Biochemist: Which surface of the target, adenylate kinase, does this 68-residue minibinder cover?

Target: MARIHLTGASCTGVSTLGRGLAAALGVALVDVDDHYWLPTDPPFTTKRAPAERLASVRAALPPEGWVMAGSFLGWGEALIEEVSLVVFLTAPEEVRMARLARREAERYGARIAPGGDMHAAHLAFAEWARGYDRPGFEGRSRARHEAWLAGLNLPVLRLDGAEATERLVAQVEAALRR

Starting binder: MKGREGLSSDRLYALVRSQFRDLVRAGASAEELLAFMEEDRDVLADADGEDVPVEPSYRSWFSIIASQ

Structural biologist: It covers a largely hydrophobic stretch from Met118 to Trp128, plus a patch mixing aromatics with charged Asp33, Lys47 and Arg53. Every structure and binding outcome here comes from computation, not experiment. Changed residues are the binder's, and their contact partners are the target's.

Biochemist: If we change Val54 to Glu, Pro56 to Gln and Ile65 to Val, all in helix 3, do we lose affinity?

Structural biologist: Val54 makes little contact, Pro56 rests on Trp128, and Ile65 touches Met118 and Arg111. We gain predicted affinity, making this the current lead. Glu54 forms a salt bridge with Arg96, Val65 keeps Met118, and Gln56 hydrogen-bonds to Asp33 beside Tyr36 and Trp37. The new polar pairings may contribute.

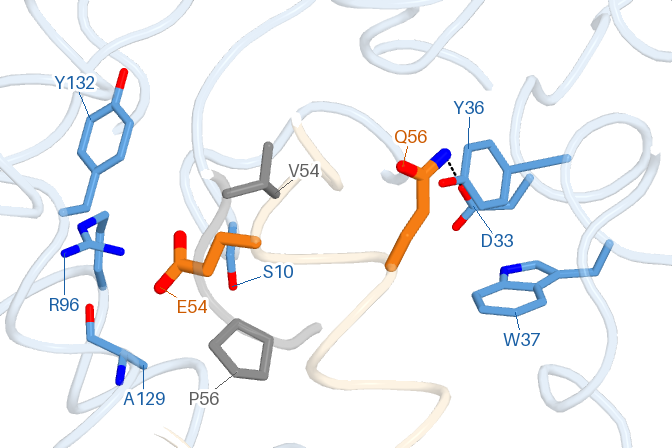
Val54 to Glu and Pro56 to Gln near target Asp33 and Arg96, with old side chains gray, new ones orange and target residues blue. Only one of the repeated predictions is pictured each time, with dashes for its possible hydrogen bonds; only those that persist from model to model count as bonds in the text.

Biochemist: Arg59 pairs with Asp33, and Ala66 sits against Tyr108 and Met118. Are Arg59 to His and Ala66 to Lys tolerated?

Structural biologist: No, predicted affinity falls sharply, and no reliable pose emerges. Losing the salt bridge or crowding alanine's site could be responsible.

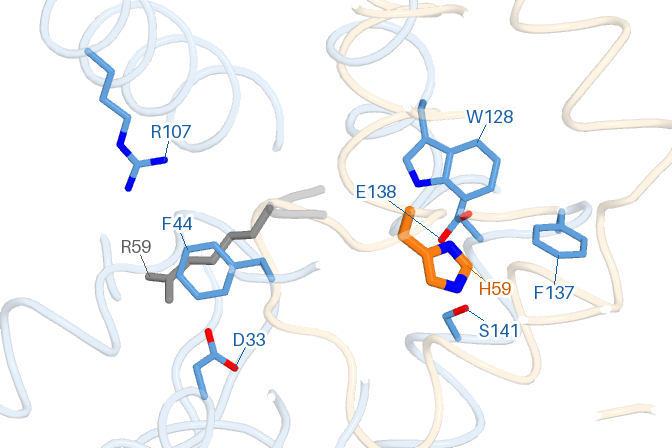
Arg59 to His, overlaid on the earlier pose near target Asp33 and Phe44.

Biochemist: Would Leu34 to Glu and Gln56 to Val help or hurt?

Structural biologist: Leu34, in helix 2, lies against Ala124, Glu127 and Trp128, while Gln56 bonds to Asp33. The pair is predicted to hurt badly, leaving the pose uncertain. Glutamate probably suits that greasy, partly acidic patch poorly, and valine's side chain cannot hydrogen-bond.

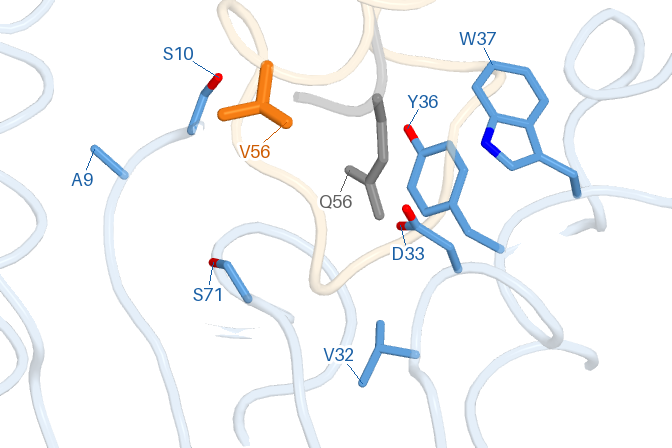
Gln56 to Val, overlaid on the earlier pose near target Asp33 and Trp37.

Biochemist: Would Leu34 to Val, Glu54 to Tyr and Ser63 to Val hurt how the binder sticks?

Structural biologist: Leu34 covers that same patch, Glu54 pairs with Arg96, and Ser63 bonds to Pro43's backbone. Predicted binding is far worse. Without a trustworthy pose, I can't apportion blame.

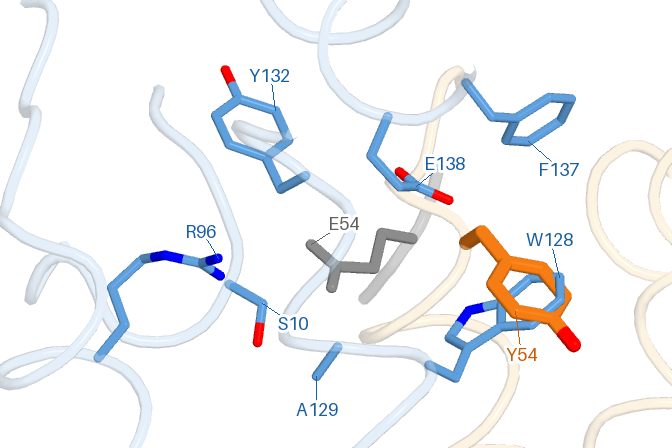
Glu54 to Tyr, overlaid on the earlier pose near target Arg96.

Biochemist: Lys2 and Ser57 have no steady partners. Does changing Lys2 to Ala and Ser57 to Leu strengthen binding?

Structural biologist: Yes, modelled binding strengthens, and both carry forward. Ala2 stays uninvolved, while Leu57 reaches Trp128, plausibly burying more of its ring.

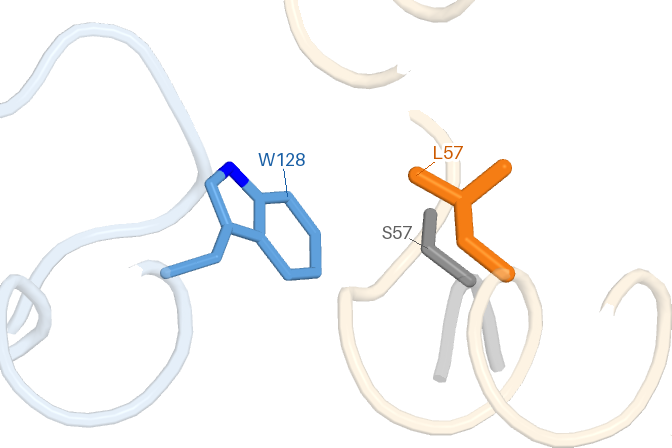
Ser57 to Leu beside target Trp128.

Biochemist: Glu54 now rests on Trp128, and Gln56 still bonds to Asp33. If we change Glu54 to Leu and Gln56 to Asp, do we lose affinity?

Structural biologist: Yes, predicted affinity drops steeply. The binder sits differently, and neither new residue holds a contact. Repulsion between binder Asp56 and target Asp33 may contribute.

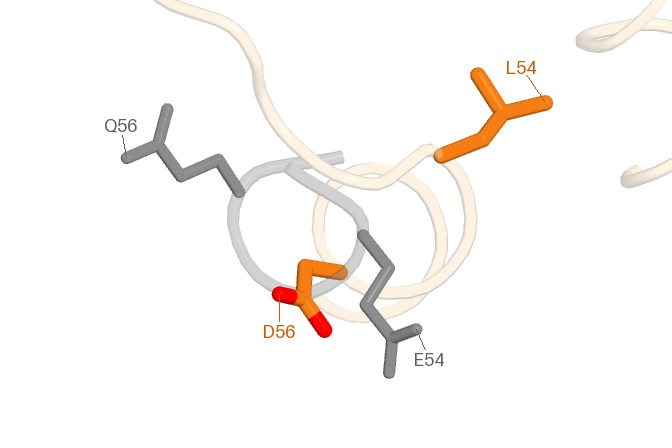
Glu54 to Leu and Gln56 to Asp, with the old binder overlaid on the new pose.

Biochemist: Are Glu54 to Val and Phe62 to Met tolerated without losing affinity?

Structural biologist: Glu54 touches Trp128, and Phe62 nestles among Tyr108, Met118, Ala121, His122 and Phe125. Predicted affinity even improves, so this becomes the current lead. Val54 keeps Trp128, and Met62 keeps Tyr108, Met118 and Ala121. Flexible methionine may fit better, though the binder's loop also gains hydrogen bonds.

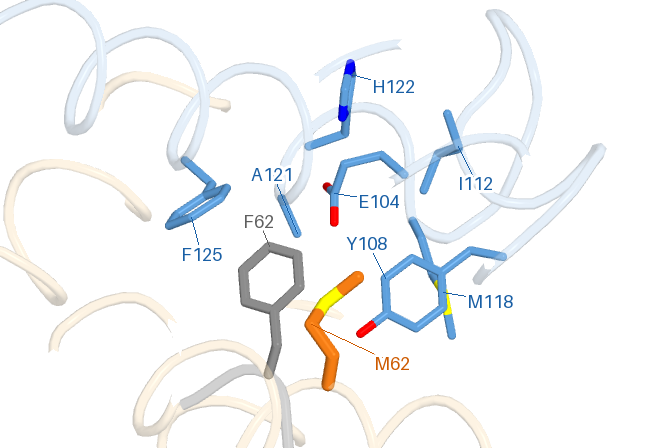
Phe62 to Met among target Tyr108, Met118 and Ala121.

Biochemist: Would Tyr13 to Arg, Ala47 to Tyr and Val54 to Glu help or hurt?

Structural biologist: Tyr13, in helix 1, leans on Trp37 and Lys47, Ala47 grazes Gly74, and Val54 touches Trp128. Together the changes are predicted to hurt. The pose shifts: Tyr47 reaches Lys47, but Arg13 disengages and Glu54 only brushes the target. Lost packing may outweigh the gain.

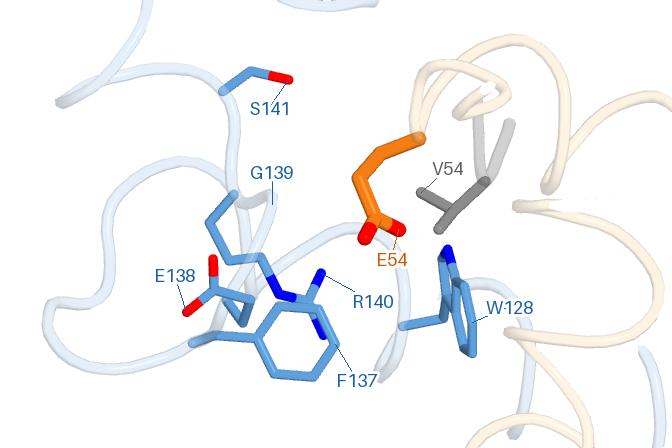
Val54 to Glu near target Trp128 and Glu138, with the old binder overlaid on the new pose.

Biochemist: Asp40 has no steady partner, and Val54 still touches Trp128. Does changing Asp40 to Gln and Val54 to Glu strengthen binding?

Structural biologist: Yes, computed binding improves, and this becomes the current lead. Glu54 hydrogen-bonds to Trp128, while Gln40 remains free. That bond may help, but Glu54 also appears in the previous trial, so its value probably depends on context.

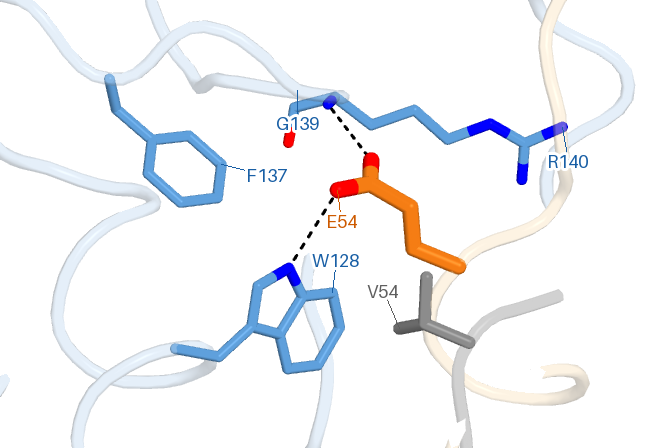
Val54 to Glu near target Trp128 and Arg140.

Biochemist: Loop residue Pro53 lies against Tyr36 and Trp37, while Glu55 bonds to Ser10 and touches Trp128. If we change Pro53 to Ile and Glu55 to Val, do we lose affinity?

Structural biologist: Yes, the predicted loss is large. Ile53 keeps only Tyr36, and Val55 merely grazes Arg140. Losing the hydrogen bond and proline's rigidity could both matter.

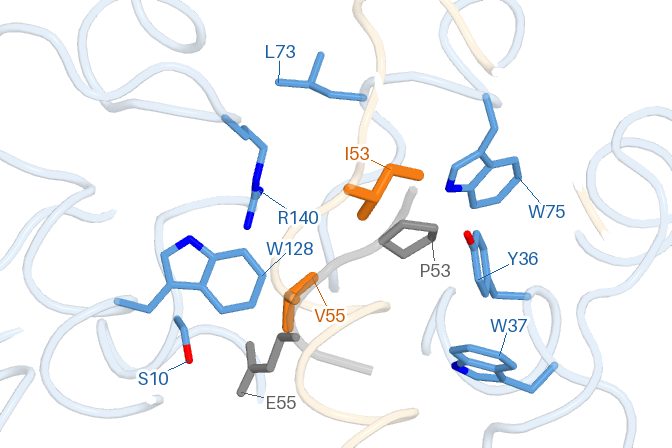
Pro53 to Ile and Glu55 to Val near target Ser10, Tyr36 and Trp37.

Biochemist: Gln56 contacts Asp33, Trp37 and Phe44, and Leu57 now just brushes Trp37. Are Gln56 to Lys and Leu57 to Arg tolerated?

Structural biologist: No, predicted affinity falls. Lys56 forms a salt bridge with Asp33, but Arg57 finds no partner. Burying charge among aromatics may cost more than the bridge returns.

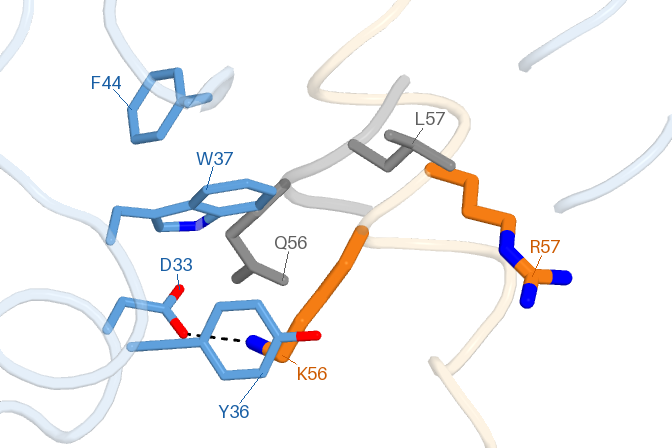
Gln56 to Lys and Leu57 to Arg near target Asp33 and Trp37.

Biochemist: Arg11 has no steady contact, and Tyr13 rests on Lys47. Would Arg11 to Glu and Tyr13 to Arg help or hurt?

Structural biologist: They are predicted to hurt greatly. Glu11 touches nothing steadily, and Arg13 sits near the likewise positive Lys47. Repulsion is possible, but neither change is isolated.

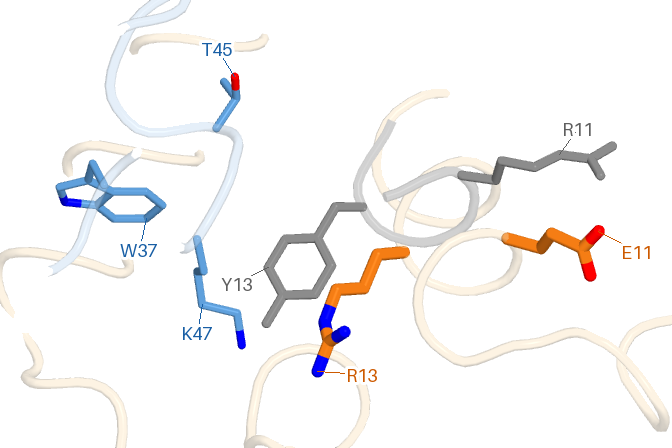
Arg11 to Glu and Tyr13 to Arg, with target Thr45 and Lys47.

Biochemist: Would Tyr13 to Arg, Val16 to Ile and Asp42 to Lys hurt how it sticks?

Structural biologist: Tyr13 touches Lys47, Val16 lacks a partner, and Asp42 sits near negative Glu138. No real effect is predicted, so the current lead stays. Arg13 bonds to Thr45's backbone while remaining near Lys47, Ile16 is uninvolved, and Lys42 pairs with Glu138. Gains may offset repulsion.

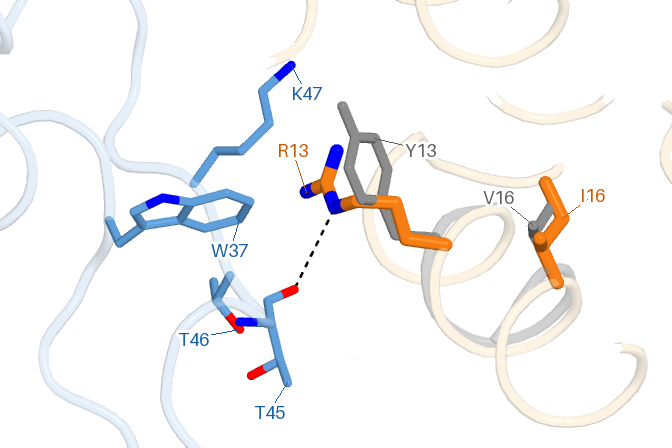
Tyr13 to Arg and Val16 to Ile, with target Thr45 and Lys47.

Biochemist: Loop residue Glu50 forms salt bridges with Lys47 and Arg53, and Glu55 bonds to Ser10. Does changing Glu50 to Phe and Glu55 to Asn strengthen binding?

Structural biologist: No, modelled binding gets much weaker. The pose shifts, Phe50's backbone bonds to Arg144, and Asn55 touches Ser10 without bonding. The missing charge pairs are a likely cause.

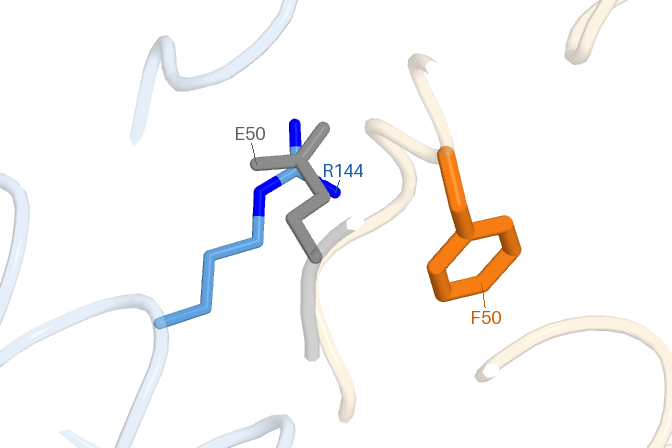
Glu50 to Phe near target Arg144, with the old binder overlaid on the new pose.

Biochemist: Glu50 holds those bridges, and Gln68 grazes Arg111. If we change Glu50 to Asp and Gln68 to Leu, do we lose affinity?

Structural biologist: Yes, predicted affinity plunges. Yet Asp50 keeps the bridges, and Leu68 still grazes Arg111. Shorter aspartate might strain the loop, but these contacts don't explain the loss.

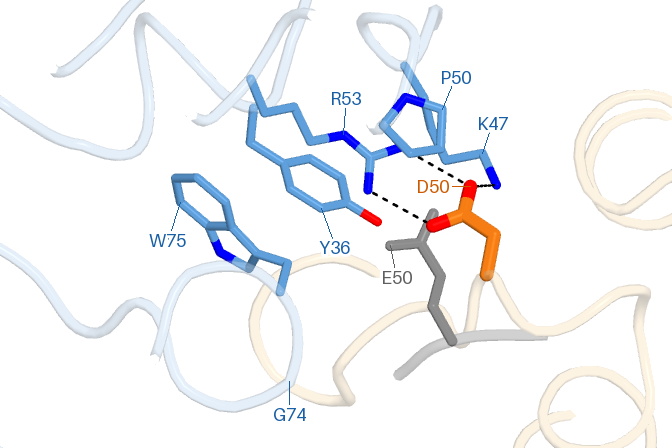
Glu50 to Asp near target Lys47 and Arg53.

Biochemist: Are Val52 to Tyr, Ser63 to Gly and Gln68 to Asp tolerated?

Structural biologist: Val52 has no steady contact, Ser63 skims Tyr108, and Gln68 skims Arg111. Predicted affinity falls. Tyr52 hydrogen-bonds to Lys47, but Gly63 and Asp68 lack partners, and binder Glu54 loses its bond to Trp128. Glycine may also loosen helix 3.

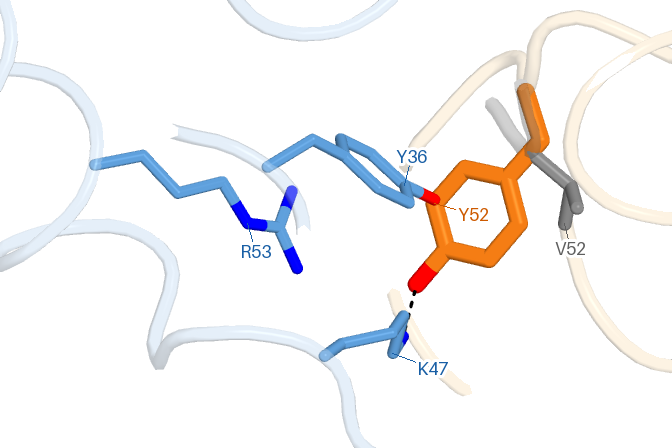
Val52 to Tyr near target Tyr36 and Lys47.

Biochemist: Which design comes out best?

Structural biologist: The one from the ninth trial, predicted to bind far better than the start, with a confidently modelled interface. It carries Lys2 to Ala, Asp40 to Gln, Val54 to Glu, Pro56 to Gln, Ser57 to Leu, Phe62 to Met and Ile65 to Val.

Final binder: MAGREGLSSDRLYALVRSQFRDLVRAGASAEELLAFMEEQRDVLADADGEDVPEEQLYRSWMSIVASQ

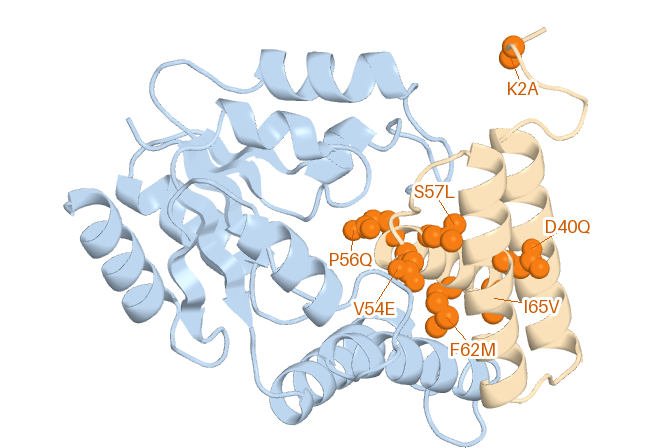
The final complex, with target pale blue, binder pale orange and side chains that differ from the start as orange spheres.

Biochemist: So what does this target want from a binder?

Structural biologist: The predictions favor hydrophobic side chains at binder positions 30, 33, 34, 37, 58, 62, 65 and 66, covering the target from Met118 to Trp128. They also favor Glu50 reaching Lys47 and Arg53, Pro53 against Tyr36 and Trp37, Glu55 bonding to Ser10, and neutral Gln56 bonding to Asp33. Binder position 54 accepts valine or glutamate, depending on context.

They disfavor replacing binder Leu34, shortening Glu50 or removing its charge, putting a charge at position 56, and introducing Arg13 without compensation. Every trial combines changes, so each single-position preference remains an inference.